Mutations in a minibinder designed against a Thermoprotei transposase

The target was a transposase from Thermoprotei, or possibly one domain of it.

Target sequence: MKRTNVVKLIIDKNTHEKLKELAVVTAKCWNEVNWLRMQQYKKGKRVNFAKTEKEVYEKYKHVLKVNAQQVARKNAEDWRSFFSLIEEKKEGKLPK

Starting minibinder: MEKLLKRVKSLVKRIKNPEVKEYGEQMYKNIKEIAEDEDLSEEEKLIFGTMMLTGFLEQFPNQ

Modelled complex:
């Protein structure tokens, strides 16, 4: 019987298309929060993670809802890694 | 930076989905603006450009 496979394919395709659309908007949100944080870093070598998370949440909440916050938090993890690497380089703790 | 920009441009050229490609082109433009920023060191430019590319690949891992 092929009926079950046809139903799964149709549902998966619709879900796939919606996920692709959300992925594009999610990537735009990530890029924007990263750009905001880079501007703060360029100005004062500091990043206000809570403020920038709120800014992109307010902009994207109607499309992404809580995903906008998740995006900003994942970007913050990348920034924490960046700051840790910079600190290790300044202190000479990186292995040869 | 020229190597990173060339790599990003080649990646974006290979994207088939028009909406993903449009985002990739915007990412390329943003990385190019970073590369032209005189207030950033070359190391900072590379790190920021790589962060942007990494974020893109995390969203579209099969690109």

Every structure and outcome described here was computed, and none was measured.

The first variant carried E44L, in the binder's third helix, and ranked worse than the starting design. The model could not place the binder reliably with either glutamate or leucine there, so no contact explained the difference. The starting design remained the parent.

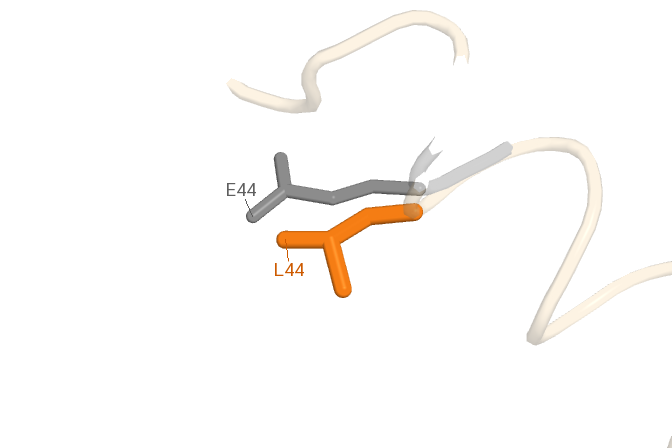
E44L, with the old binder laid onto the new pose and no target residue near enough to draw; close-ups show old side chains in gray, new ones in orange and target residues in blue. Throughout, dashed lines are the polar contacts of just the one model drawn; the discussion ignores those that don't recur across predictions.

G55A, farther along the same helix, made the binder far more likely to bind, by the model. A well-defined complex appeared, with the new methyl group resting against the target's Trp30. Alanine favors a helix more than glycine does, so the mutation may have both steadied the helix and supplied a small nonpolar surface for the indole ring. This variant became the parent.

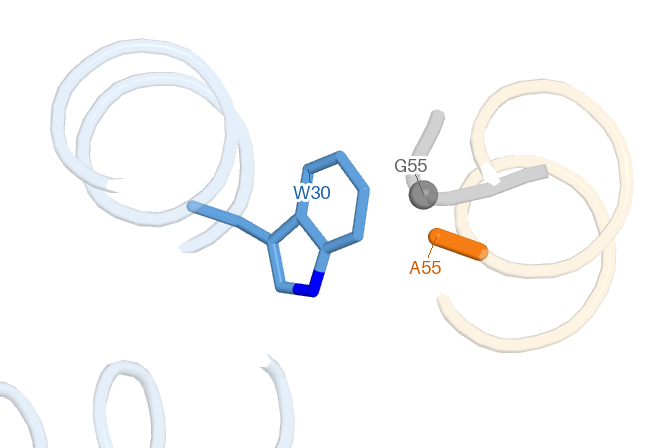
G55A beside the target's Trp30.

With A55L at the same position, predicted affinity fell sharply. Where alanine had fitted against the target's Trp30, leucine left the binding arrangement uncertain. Both are nonpolar and suit a helix, which suggested that there was too little room for the larger side chain. Alanine was kept.

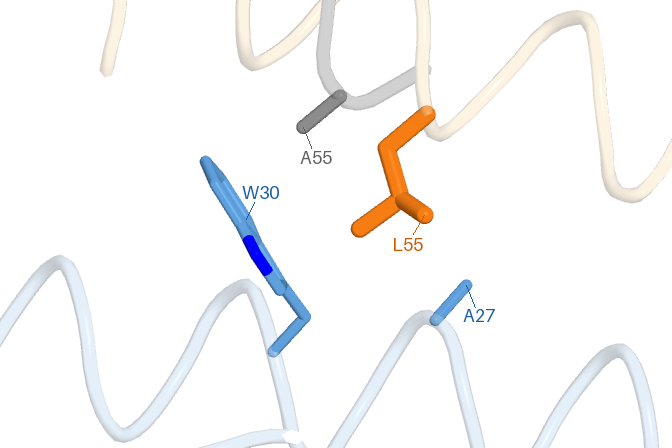
A55L with the target's Ala27 and Trp30.

A55D was predicted to destabilize the complex. The aspartate gave up the contact with the target's Trp30 and formed a salt bridge with its Lys74, but also lay near the like charge of its Asp78. The binder moved: its Leu40 reached the target's Tyr41, its Phe48 traded Tyr41 for Asn34, and its Tyr23 and Gln59 lost their hold on the target's Ala27. The ion pair apparently did not repay the repulsion and disturbed packing, and the parent stood.

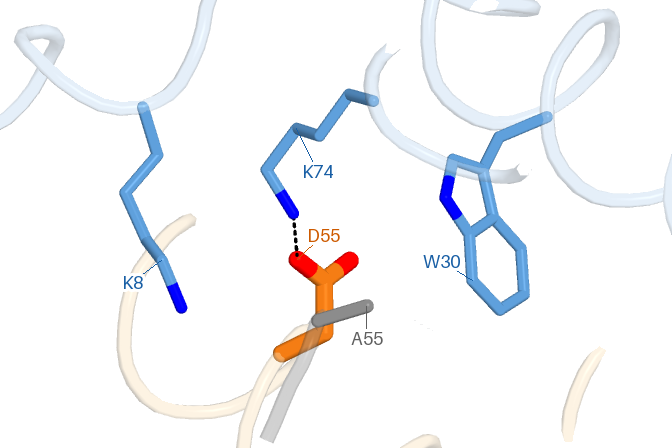
A55D with the target's Lys8, Trp30 and Lys74.

E19R, a charge reversal in the binder's second helix, ranked worse than the parent. Glutamate had only grazed the target's Val24, whereas arginine formed a salt bridge with its Glu21. Elsewhere, binder Glu43 paired with target Lys89 and binder Gln59 hydrogen-bonded to the backbone of target Ala23, while binder Ile47 parted from target Ile86. These mostly favorable-looking changes did not explain the result, and the mutation was dropped.

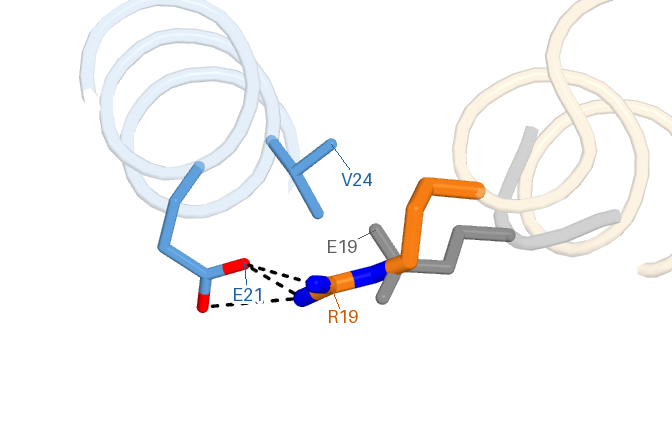
E19R with the target's Glu21 and Val24.

F60Y, in the binder's C-terminal loop, was predicted to be harmful. Phenylalanine had covered a nonpolar patch made of the target's Ala23, Val24 and Ala27, and with tyrosine the model no longer settled on a complex. The added hydroxyl may have been costly to bury where no side chain could hydrogen-bond to it. Phe60 stayed.

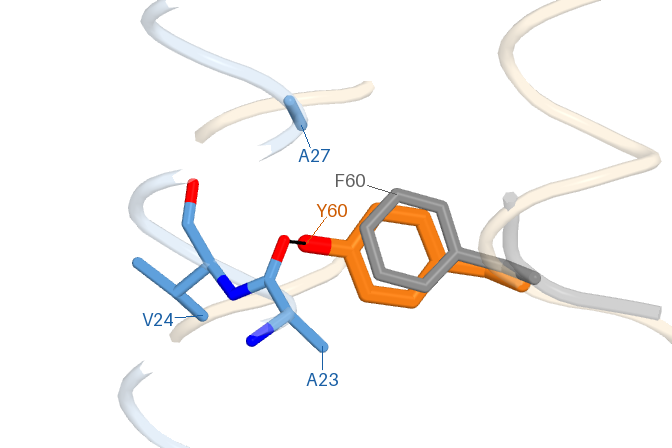
F60Y with the target's Ala23, Val24 and Ala27.

E44A left the binder far less likely to bind, by the model. In the parent, Glu44 lay against the target's Tyr41, hydrogen-bonded to it, and formed a salt bridge with the target's Lys45. Alanine could make neither polar interaction, and the binder's placement became unreliable. The glutamate, which seemed to act as an anchor, was retained.

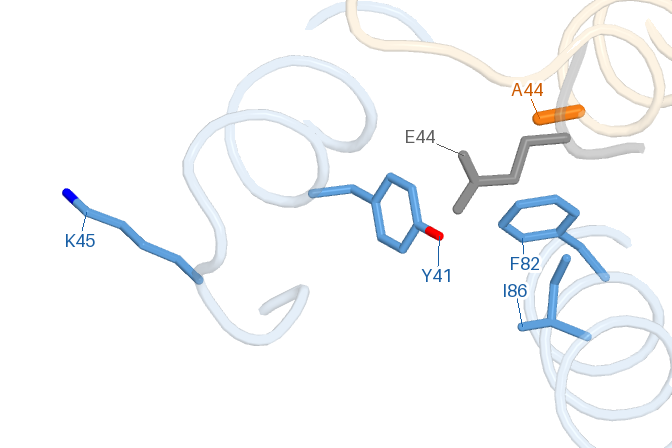
E44A with the target's Tyr41, Lys45, Phe82 and Ile86.

N17D, in the loop before the binder's second helix, raised the predicted affinity. Asparagine had only brushed the target's Lys20, while aspartate sat against it and formed a salt bridge. Because the two side chains are nearly the same shape, the added charge was the likely cause. The variant became the new parent.

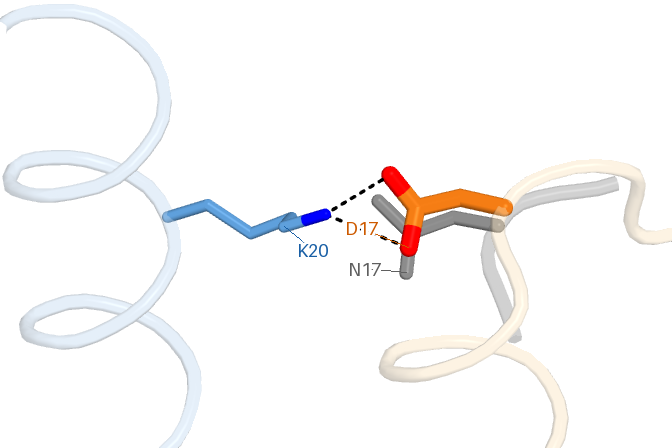
N17D beside the target's Lys20.

The combination D17N+Y23A+M51N+A55M ranked far worse. Asn17 lost the salt bridge with the target's Lys20. Binder Tyr23 had touched the target's Ala27 and Lys28 and hydrogen-bonded to the Ala27 backbone, whereas alanine met Asn31 instead. Binder Met51 had lain on the target's Asp78 and Trp79, while asparagine bonded to the Asp78 backbone and touched Phe82. Binder Met55 kept contact with the target's Trp30 and extended to Asp78.

The binder also settled differently. Its Glu19, Gln26 and Glu33 gained contacts, but its Asn30, Asp37 and Glu44 lost polar links to the target's Asn31, Lys42 and Tyr41, respectively. Undoing N17D probably contributed, although the large loss could not be assigned to any one mutation. None was kept.

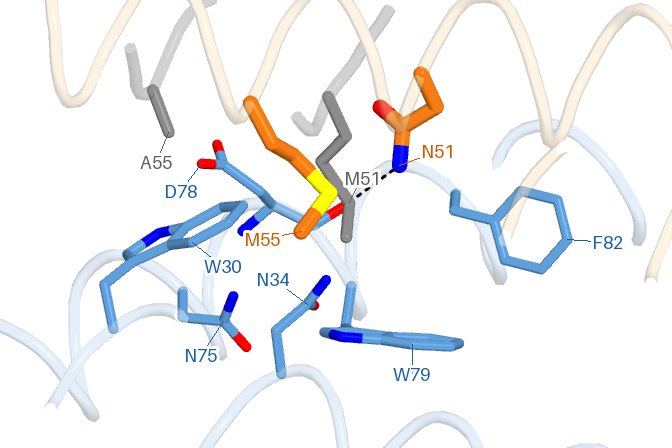
M51N and A55M with the target's Trp30, Asn34, Asn75, Asp78, Trp79 and Phe82.

D17N+Y23A+E33S+A55M was predicted to destabilize the complex greatly. This set left binder Met51 intact and shortened binder Glu33, which had only skimmed the target's Trp35. No dependable complex emerged, so the parent's contacts with the target's Lys20, Ala27, Lys28 and Trp30 could not be followed. The mutations shared with the previous variant were natural suspects, and crowding by Met55 would have matched the leucine result, but neither set isolated a cause. The parent was unchanged.

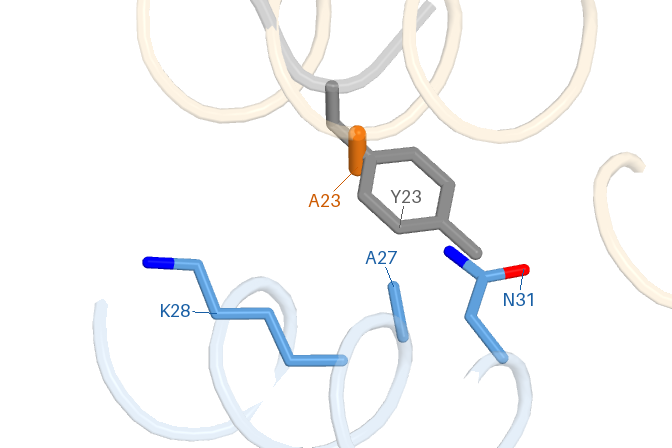
Y23A with the target's Ala27, Lys28 and Asn31.

E58L, late in the binder's third helix, lowered the predicted affinity steeply. Glutamate had formed a salt bridge with the target's Lys74, and leucine found no lasting partner. Binder Met52 also lost contact with the target's Trp30, suggesting that the ion pair helped hold this stretch of helix in place. Glu58 stayed.

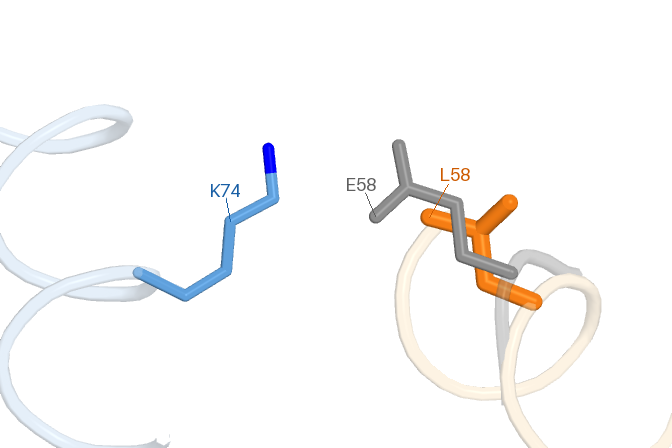
E58L with the target's Lys74.

F60L ranked far worse than the parent. Although still hydrophobic, leucine did not maintain the ring's contacts with the target's Ala23, Val24 and Ala27. Taken with the tyrosine variant, this implied that the patch suited a side chain that was broad, flat and wholly nonpolar. Phenylalanine was again retained.

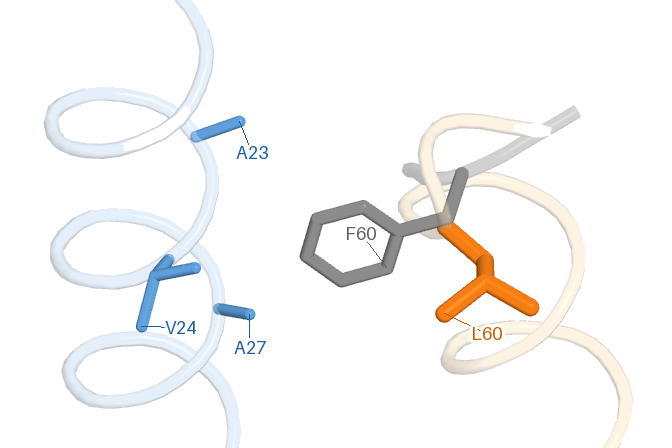
F60L with the target's Ala23, Val24 and Ala27.

E44I was predicted to be very harmful. In this parent, Glu44 touched the target's Phe82 as well as engaging its Tyr41 and Lys45, and isoleucine left the model unsure where the binder sat. Leucine, alanine and isoleucine had now all fared worse than glutamate, pointing to a need for the carboxylate despite the aromatic surroundings. The mutation was discarded.

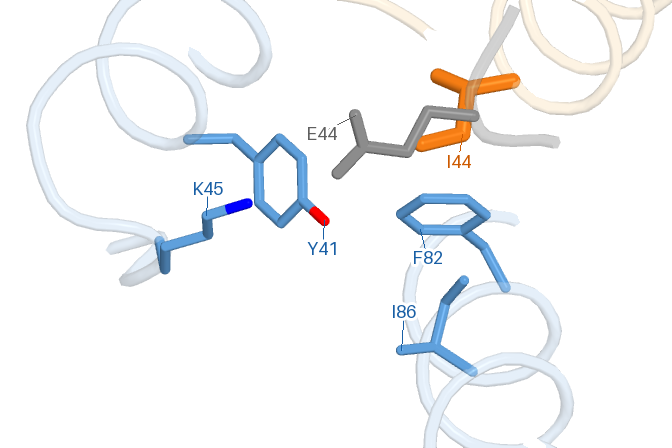
E44I with the target's Tyr41, Lys45, Phe82 and Ile86.

L40F, in the loop before the binder's third helix, was predicted to stabilize the complex. Leucine had made only glancing contact with the target's Tyr41 and Lys42, whereas phenylalanine nestled against both and reached Met38. Binder Asp39 also came to rest against Lys42. The larger ring probably filled space that leucine had left open, and this variant became the parent.

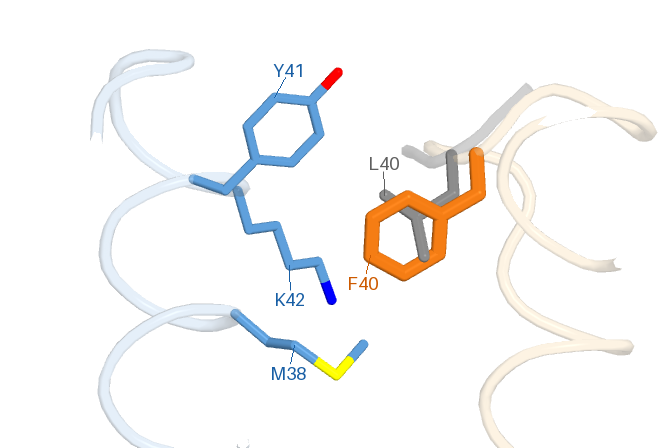
L40F with the target's Met38, Tyr41 and Lys42.

Q59I, at the end of the binder's third helix, made the binder more likely to bind, by the model. Glutamine had touched the target's Ala23 and Thr26, and isoleucine kept those contacts while adding Ala27. A branched hydrocarbon plausibly matched this largely nonpolar surface better than an amide did. The mutation was carried forward.

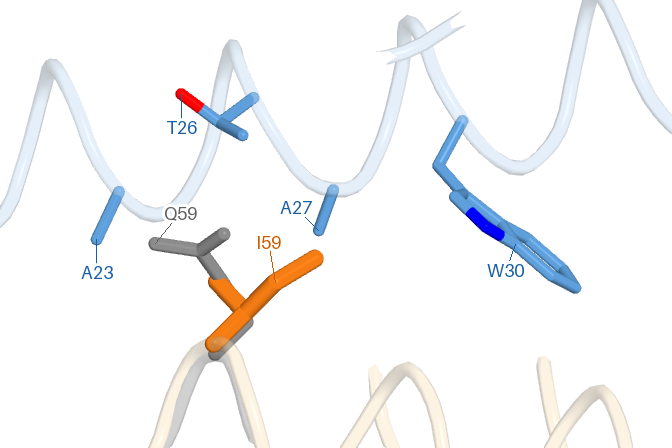
Q59I with the target's Ala23, Thr26, Ala27 and Trp30.

Y23S+Q26E+D39E+T54K was predicted to be helpful. Binder Lys54 formed a salt bridge with the target's Asp78, where threonine had made no consistent contact. Ser23 gave up the tyrosine's hydrogen bond and packing, and only grazed the target's Ala27. Binder Glu26 came lightly against the target's Lys28 and Asn31, where glutamine had had no regular partner. Binder Glu39 lost the aspartate's salt bridge with the target's Lys42 and merely brushed Lys42 and Lys45. The new ion pair was the most visible gain, but no variant tested it alone. All four mutations were kept.

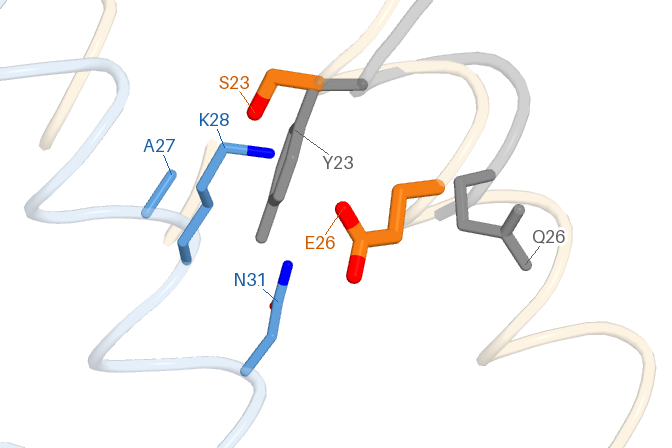
Y23S and Q26E with the target's Ala27, Lys28 and Asn31.

This was the best design overall. It carried N17D+Y23S+Q26E+D39E+L40F+T54K+G55A+Q59I, ranked far better than the starting design, and had a confidently predicted interface.

Final minibinder: MEKLLKRVKSLVKRIKDPEVKESGEEMYKNIKEIAEDEEFSEEEKLIFGTMMLKAFLEIFPNQ

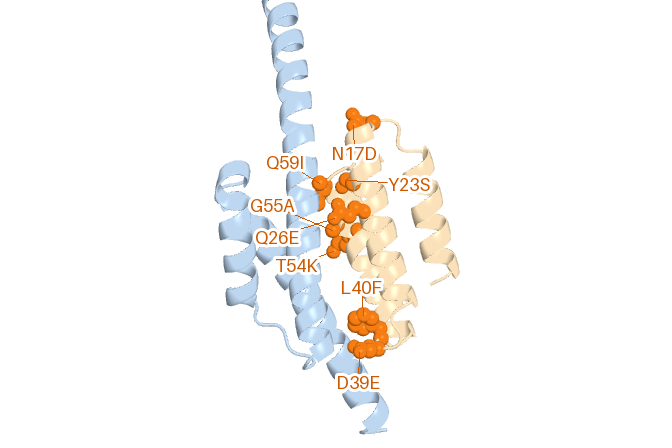
The final complex, with the target in pale blue, the binder in pale orange and side chains that differ from the start as orange spheres.

Against this target, the predictions favored a binder whose third helix and flanking loops offered closely fitted nonpolar side chains. These were a small alanine at position 55 against the target's Trp30, isoleucine at 59 and phenylalanine at 60 over the patch around its Ala23 and Ala27, and phenylalanine at 40 against its Met38, Tyr41 and Lys42. Binder Ile47, Phe48, Met51 and Met52 together covered further surface, including the target's Trp30, Trp79 and Phe82, though none was varied alone.

Around this core, the predictions favored acidic residues facing the target's lysines: Glu44 for Lys45 and the neighboring Tyr41, Glu58 for Lys74, and Asp17 for Lys20. Binder Glu19, Asp37 and Glu43 also paired with the target's Lys20, Lys42 and Lys89, respectively, and binder Lys54 complemented its Asp78, although the separate worth of these pairs was not established. The changes to avoid, by the model, were nonpolar replacements at binder positions 44 and 58, glycine or a bulky or acidic residue at 55, tyrosine or leucine at 60, and arginine at 19, where even a new salt bridge came with a worse result.